The target was the protein component of ribonuclease P from Campylobacter: MSSLKEFSSINSQKEFNRIYKQNQKWFNKACVVYYDKKQSKTYAVIASKKVGCAVYRNKARRLIKAIFLRLYEQLESGEYVFIIKKELFELSFCELEKNIKWSLKKLGAIKEDKIEKTSNNIN

The starting binder was a 117-residue nanobody: EVQLVESGGGLVQPGGSLTLSCAASGFTSGIDIMAWYRQAPGKKRELVAFIDSDGDTYYMDSVKGRFTISRDNAKNSVYLQMNSLRAEDTAVYYCAATSPRLPSLSWGQGTLVTVSS

A model of the two together, with the target as the first chain:
């Protein structure tokens, strides 16, 4: 089980509140993305009633999970929380993925190009 | 120690069916998402379908209605039922899995599916 699932346990609530208070977040049209660097790689997708009915909330969760999985190898270790906005449904899958990847890049969660670091050490 | 072993690939005619299987072992922290990817010659590896530990599924658009992913948690296994196969489904299919304590996807060796007359 993911350690950051939106389950209603006291321990899960404490972990969620810790991540939520961080200033490491980025807003895009579809969601708010939180990232906290840790050794594990875990995620949670939160869709409140403001997003829509259960069918729409589940659709949003599946889309974010798909994108997270498609980016997984590019992502740094850590804890990821995606808080869904209803505007997510205005985006195509391609647009959604680009918005999420950009947000993750701004958060420092995308692994850097190792070739660039080697080039900076020329001679 | 972590292993994913695919089976079930082969040669099949257009319109035919195949079932892919993948058995996982060595995941001490459990398995969250199990997925199937495929890679056709000259193309990038792409996500075909996933199933999470709660049984929630996702399919890429081109396989919806034709492919069904399922999971047996007792056997740590994932399956891909592929129906109405087309030539464009020809690829090496890879099993993949996530686990909270592993920073990278775990990958199987791949199993070749060829759809040809």
């Amino acid at each position: 089980m993911s350690s950051l699932k939106e389950f209603s346990s006291i321990n899960s609530q404490k972990e969620f509140n810790r991540i939520y208070k961080q200033n490491q977040k980025w807003f895009n049209k579809a969601c708010v993305v939180y990232y906290d660097k840790k050794q594990s790689k875990t995620y949670a997708v939160i869709a409140s009633k403001k997003v829509g009915c259960a069918v729409y909330r589940n659709k949003a969760r599946r889309l974010i999970k798909a994108i997270f999985l498609r980016l997984y190898e590019q992502l740094e270790s850590g804890e990821y929380v995606f808080i869904i906005k209803k505007e997510l449904f205005e985006l195509s899958f391609c647009e959604l993925e680009k918005n999420i990847k950009w947000s993750l890049k701004k958060l420092g969660a995308i692994k850097e190009d190792k070739i660039e670091k080697t080039s900076n050490n020329i001679n | 120690e972590v292993q994913l072993v695919e089976s079930g690939g082969g040669l099949v005619q257009p319109g035919g069916s195949l079932t892919l299987s993948c058995a996982a072992s060595g995941f001490t922290s459990g398995i969250d998402i199990m997925a199937w990817y495929r890679q056709a010659p000259g193309k990038k590896r792409e996500l075909v379908a996933f199933i999470d530990s709660d049984g929630d599924t996702y399919y890429m658009d081109s396989v919806k209605g034709r492919f069904t992913i399922s999971r047996d948690n007792a056997k740590n296994s994932v399956y891909l039922q592929m129906n109405s196969l087309r030539a464009e489904d020809t690829a090496v299919y890879y099993c993949a899995a996530t686990s909270p304590r592993l920073p990278s996807l775990s990958w199987g060796q791949g199993t070749l599916v060829t759809v040809s007359s």

The site centred on a helical stretch of the target carrying Lys65, Ala66, Leu69, Arg70, Tyr72 and Glu73, beside a strand containing Lys41 and Tyr43. Numbering is sequential along each chain and follows no antibody scheme. All structures and outcomes below were predicted by computation, and none was checked at the bench.

At the start, nanobody Ile33, Leu47 and Phe50 gathered around target Leu69, whose backbone was hydrogen-bonded to nanobody Tyr37. Asp52 in CDR2 formed a salt bridge with target Lys65, while CDR3 reached target Lys41, Tyr72 and Glu73. Every edit was made in the nanobody, on the best design so far, called the reference.

The first design combined Asp56Ser in CDR2 with Thr98Ile and Ser104Gly in CDR3, and was a better predicted binder than the start. The new residues made little contact themselves: Ile98 grazed target Leu69, whereas Thr98 had rested against target Tyr72. The pose shifted, however, bringing nanobody Ile33 against target Lys65 and framework Arg45 into a salt bridge with target Glu73, at the cost of some CDR3 hydrogen bonds. This repositioning may explain the gain, though no single edit could be credited. All three were carried forward.

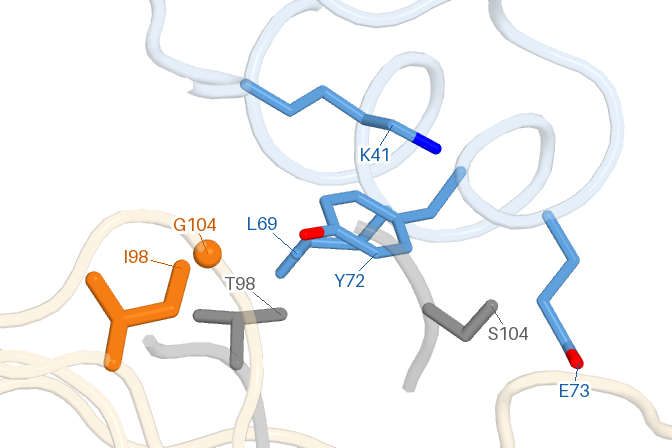
Thr98Ile and Ser104Gly, with old side chains in gray, new ones in orange, and target Lys41, Leu69, Tyr72 and Glu73 in blue. In every panel, a dashed line is a polar contact in that particular model; the text follows the consensus of the predictions, so the two can differ.

Asp32Leu in CDR1, together with Pro100Arg and Pro103Tyr in CDR3, gave a poorer predicted binder. Pro103 had lain against target Ser40 and shared a backbone hydrogen bond with target Lys41. In the shifted pose, Tyr103 reached target Gln39 and Ser40 but lacked that bond, while Leu32 and Arg100 added almost nothing. Prolines restrict a backbone, so removing both may have loosened the loop.

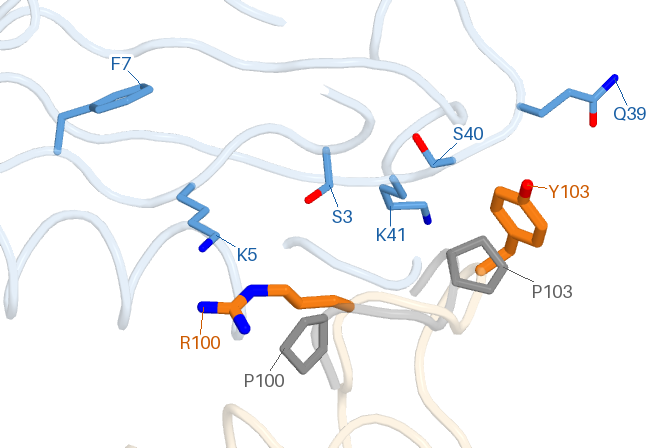
Pro103Tyr and Pro100Arg, shown with target Ser3, Lys5, Gln39, Ser40 and Lys41.

With Leu105Pro alone, in CDR3, the design was a poorer predicted binder. Leu105 had both leaned on target Tyr72 and hydrogen-bonded to it through the backbone. Proline, which has no amide hydrogen to donate, kept only the packing. Nanobody Pro103 also lost its hold on target Ser40 and Lys41, suggesting that the disturbance spread along the loop.

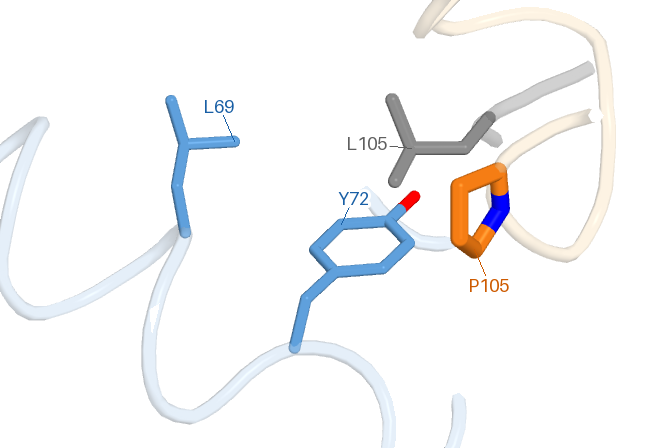
Leu105Pro beside target Leu69 and Tyr72.

The next design carried Ile33Arg in CDR1 and Asp52Asn and Ser53Arg in CDR2. It was a far poorer predicted binder, and could not be placed reliably on the target, so its contacts were unknown. In the reference, Ile33 had covered target Lys65 and Leu69, and Asp52 had paired with that lysine. Removing an acid and adding two arginines near a positive charge plausibly turned attraction into repulsion.

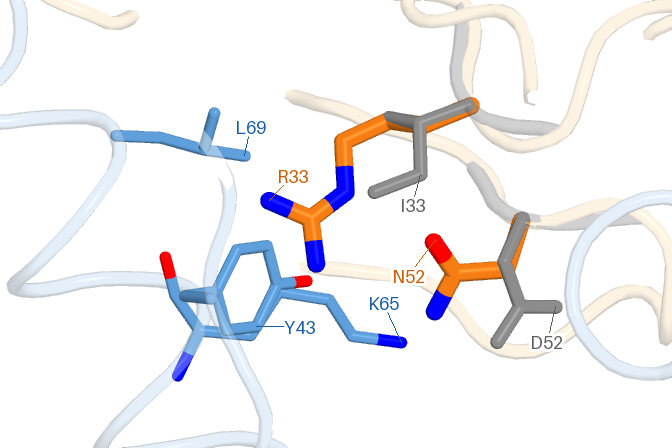
Ile33Arg and Asp52Asn, laid onto the reference pose, with target Tyr43, Lys65 and Leu69.

Gly30Ser, a lone edit in CDR1, made a better predicted binder and became part of the reference. Neither the glycine nor the serine had lasting contact with the target, so the contacts did not explain the result. Serine allows fewer backbone conformations than glycine and might have steadied the loop.

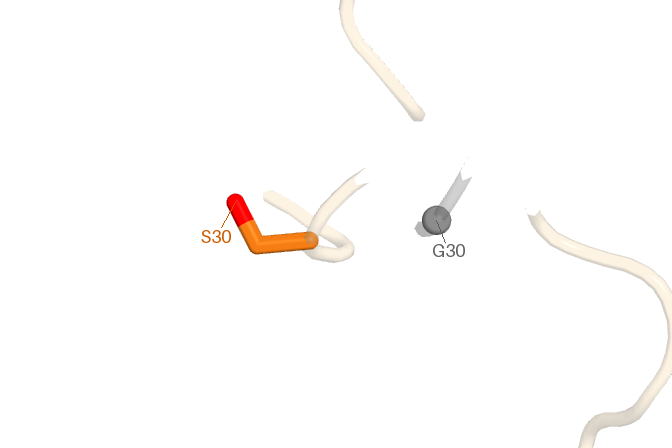
Gly30Ser, with no target residue near enough to be drawn.

Combining Asp32Glu in CDR1 with Phe50Tyr and Asp52Ser in CDR2 produced a much poorer predicted binder. Ser52 gave up the salt bridge to target Lys65, although Glu32 formed one with the same lysine and also met target Lys5. Tyr50 kept the ring's contacts with target Lys65, Ala66 and Leu69 and added a hydrogen bond to the backbone of target Arg62. The relocated acid may have been an inadequate substitute, or the hydroxyl may have been costly to bury; this design could not separate the two.

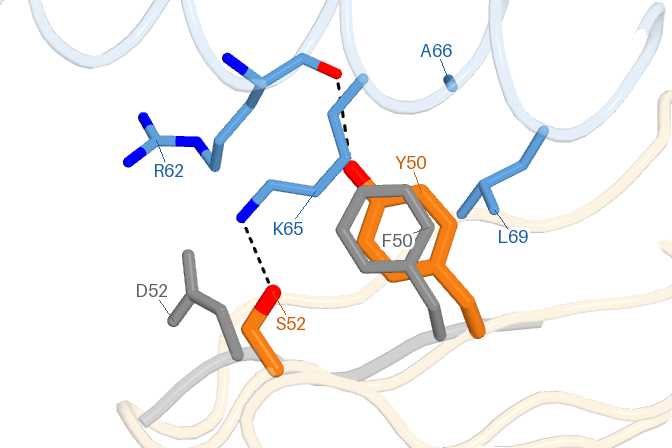
Phe50Tyr and Asp52Ser against target Arg62, Lys65, Ala66 and Leu69.

Ile33Val in CDR1 and Ser99Gly in CDR3 together yielded a better predicted binder, and both were kept. The shorter Val33 only brushed target Tyr43, Lys65 and Leu69, where isoleucine had packed against the latter two. Gly99 made a backbone hydrogen bond to target Ser2 from a previously unengaged position, and nanobody Asp32 gained a salt bridge with target Lys65. The smaller residues may have let the loops settle so that both Asp32 and Asp52 could reach the lysine.

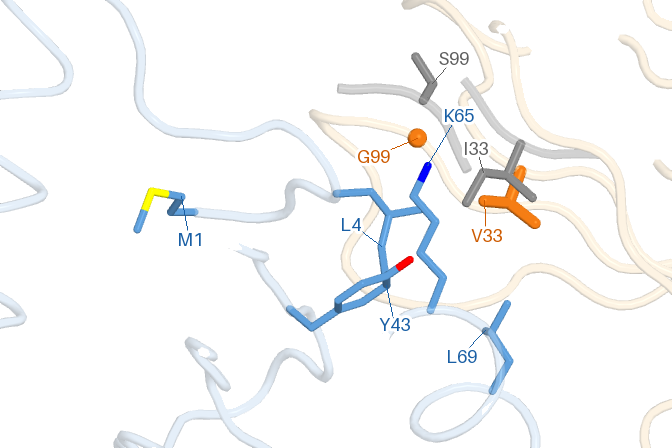
Ile33Val and Ser99Gly with target Met1, Leu4, Tyr43, Lys65 and Leu69.

A design with Leu102Phe and Gly104Leu, both in CDR3, was a poorer predicted binder than this new reference. Leu104 packed against target Tyr72 and made a backbone hydrogen bond to it, but nanobody Leu105 lost its own bond to that tyrosine and its contact with target Leu69. The loop's hydrogen bonds from position 102 to target Ser2 and from Pro103 to target Lys41 went too. The added bulk appeared to displace more than it contributed.

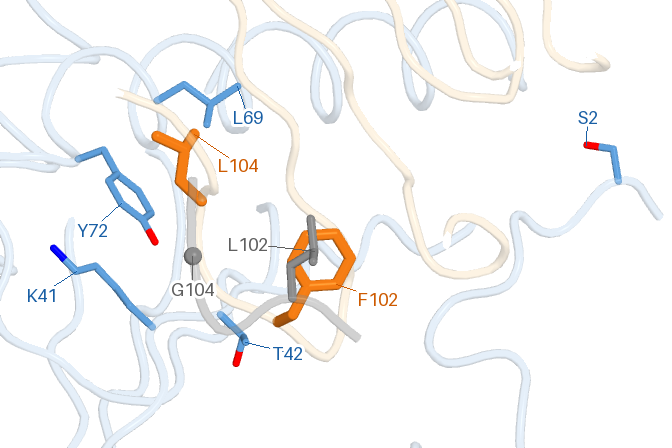
Gly104Leu and Leu102Phe near target Ser2, Lys41, Thr42, Leu69 and Tyr72.

Val33Tyr in CDR1 and Ile98Tyr in CDR3 left the nanobody a far poorer predicted binder. Tyr33 pressed on target Lys65 and Leu69, which valine had only skimmed, and position 98 traded a faint contact with target Lys41 for one with Thr42. The pose moved and gained framework contacts, including a salt bridge from Lys44 to target Asp113. The contacts alone did not account for the drop, though two large rings may have fitted badly in the original orientation.

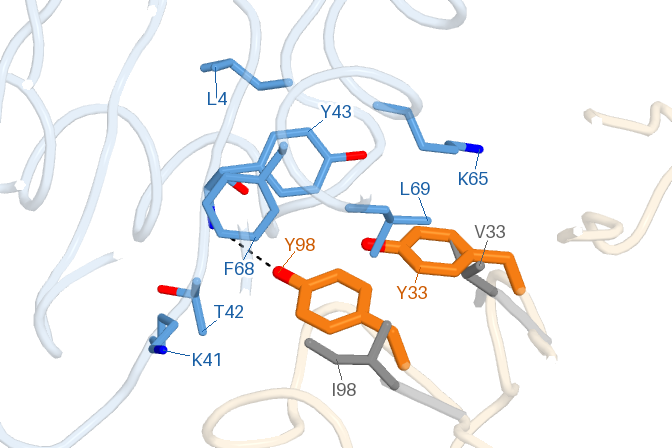
Val33Tyr and Ile98Tyr among target Lys41, Thr42, Tyr43, Lys65 and Leu69.

Asp32Thr, Phe50Tyr and Gly104Ala, one edit in each CDR, resulted in a much poorer predicted binder. The neutral Thr32 lost the salt bridge to target Lys65, and Tyr50 again bonded to the backbone of target Arg62. Ala104, like the glycine, hardly met the target, but the pose shifted and nanobody Leu105 came off target Leu69. Both designs containing Tyr50 had also removed an aspartate paired with target Lys65, so the tyrosine's own effect remained uncertain.

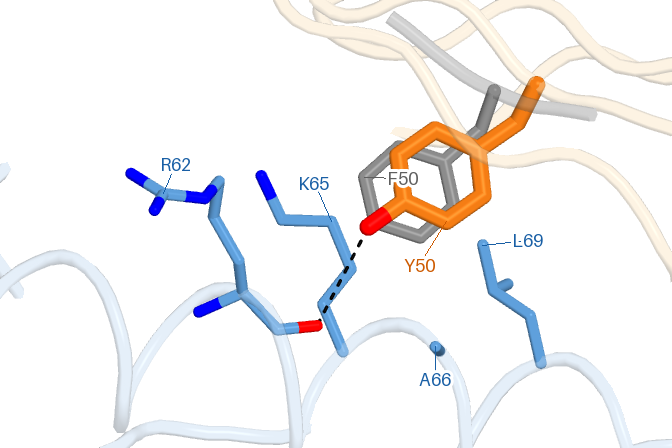
Phe50Tyr facing target Arg62, Lys65, Ala66 and Leu69.

The single CDR3 edit Leu105Phe gave a far poorer predicted binder. The ring still lay against target Leu69 and Tyr72 and additionally reached target Leu4, but the pose changed and the backbone hydrogen bond to the tyrosine disappeared. Proline had lost the same bond, suggesting that leucine suited this spot because it could pack while leaving its backbone placed for bonding.

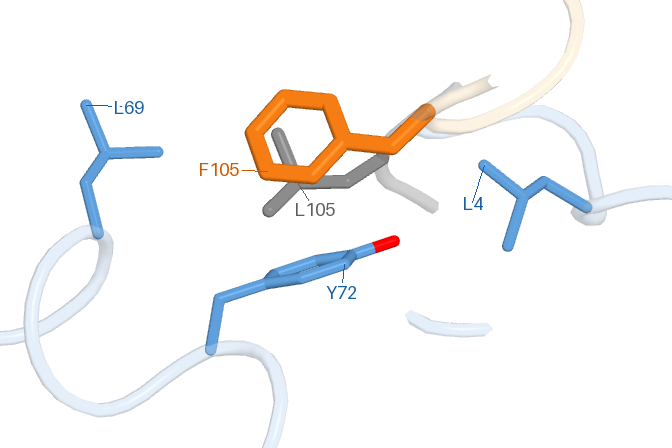
Leu105Phe with target Leu4, Leu69 and Tyr72.

When Ile98Leu and Leu102Arg were introduced in CDR3, the design was a poorer predicted binder. Position 98 stayed marginal, grazing target Tyr43 instead of Lys41. Arg102 lost the backbone hydrogen bond to target Ser2 and made only glancing contact with target Thr42. That loss, perhaps along with extra positive charge near a lysine-rich target, could explain the outcome.

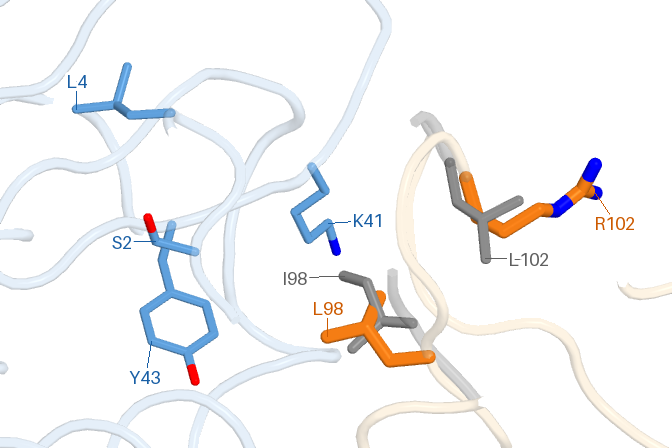
Ile98Leu and Leu102Arg alongside target Ser2, Leu4, Lys41 and Tyr43.

Pro100Lys with Leu102Pro, in the same loop, made a poorer predicted binder. Pro100 had rested on target Ser3, whereas Lys100 merely brushed target Lys5 and Ser8, and Pro102 dropped the bond to target Ser2. As the pose shifted, nanobody Pro103 lost its bond to target Lys41 and Leu105 left target Leu69. Moving a proline along the loop probably altered its shape.

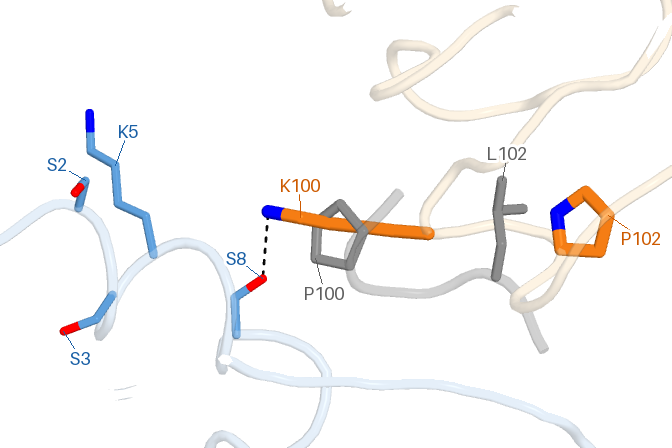
Pro100Lys and Leu102Pro near target Ser2, Ser3, Lys5 and Ser8.

The adjacent CDR3 edits Gly99Tyr and Pro100Tyr produced a much poorer predicted binder. The hydrogen bond to target Ser2 and the packing against target Ser3 were replaced by Tyr100 lying on target Glu6 and Tyr99 skimming target Lys41 and Thr42. Once more, the loop lost its backbone pairing with target Lys41, and nanobody Leu105 parted from target Leu69. Bulky rings seemed unable to reproduce the compact shape that glycine and proline allowed.

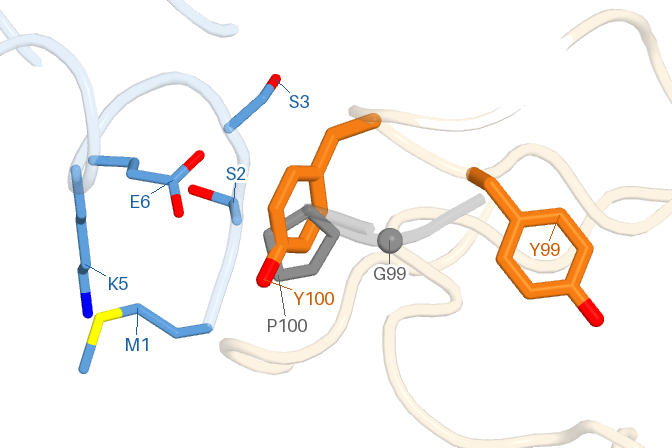
Pro100Tyr and Gly99Tyr with target Met1, Ser2, Ser3, Lys5 and Glu6.

Tyr58Thr in CDR2 gave a comparable predicted binder, and the reference stayed as it was. Tyr58 had packed against target Ala66 and Arg70 and hydrogen-bonded to the arginine, while the smaller Thr58 scarcely reached target Arg62 and Ala66. In the shifted pose, nanobody Met60 settled against target Arg70, which may have compensated.

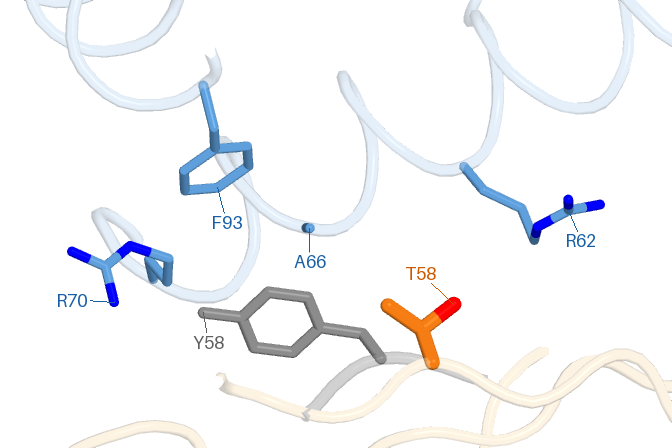
Tyr58Thr beside target Arg62, Ala66, Arg70 and Phe93.

After Arg101Thr in CDR3, the design was about as good a predicted binder as the reference, and the edit was not kept. Arg101 had only grazed target Ser2, and Thr101 made no consistent contact, so this side chain apparently contributed little.

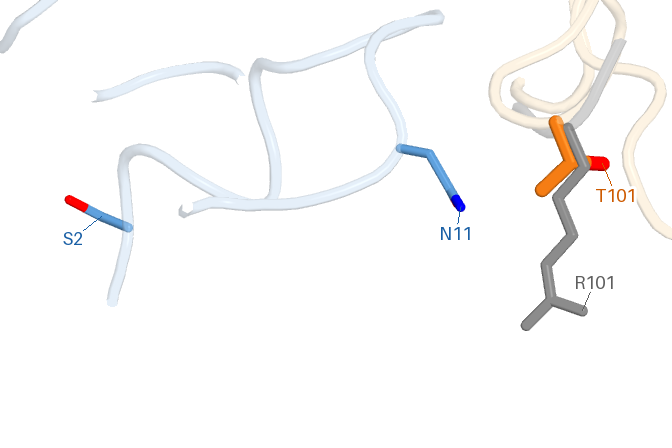
Arg101Thr with target Ser2 and Asn11.

The best design overall carried Gly30Ser, Ile33Val, Asp56Ser, Thr98Ile, Ser99Gly and Ser104Gly. It was a far better predicted binder than the start, and its interface was modelled with confidence.

Its sequence was: EVQLVESGGGLVQPGGSLTLSCAASGFTSSIDVMAWYRQAPGKKRELVAFIDSDGSTYYMDSVKGRFTISRDNAKNSVYLQMNSLRAEDTAVYYCAAIGPRLPGLSWGQGTLVTVSS

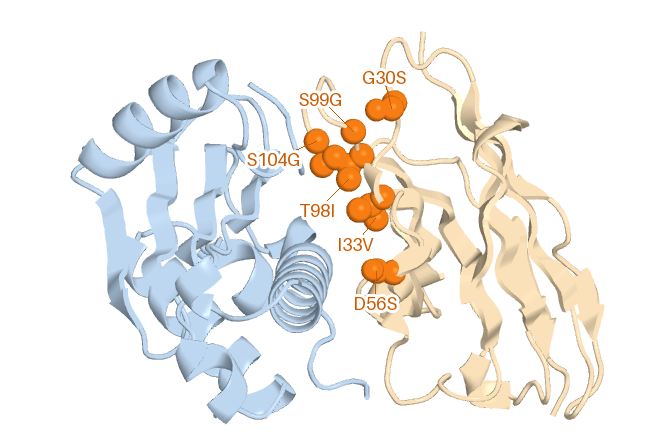
The whole final complex, with the target in pale blue, the nanobody in pale orange, and side chains that differ from the start as orange spheres.

Against this target, the predictions favored a hydrophobic centre flanked by complementary charges. Nanobody Leu47, Phe50 and Leu105 covered target Leu69, with nanobody Tyr37 bonding to its backbone. Nanobody Asp32 and Asp52 paired with target Lys65, while framework Arg45 and Trp107 met target Glu73. The clearest single-position preference was for leucine at 105, which combined packing with a backbone hydrogen bond to target Tyr72. Serine was preferred to glycine at nanobody position 30, and positions 58 and 101 tolerated threonine.

The predictions also favored a compact valine at nanobody position 33 and a CDR3 that kept Gly99, Pro100, Leu102, Pro103 and Gly104, letting its backbone bond to target Ser2 and Lys41, although this evidence came from combined edits. With the same caveat, they argued against removing the acids facing target Lys65, adding positive charge near them, or placing bulky residues at nanobody positions 33, 99 and 104. New contacts from larger side chains generally did not make up for disturbing the existing salt bridges and backbone hydrogen bonds.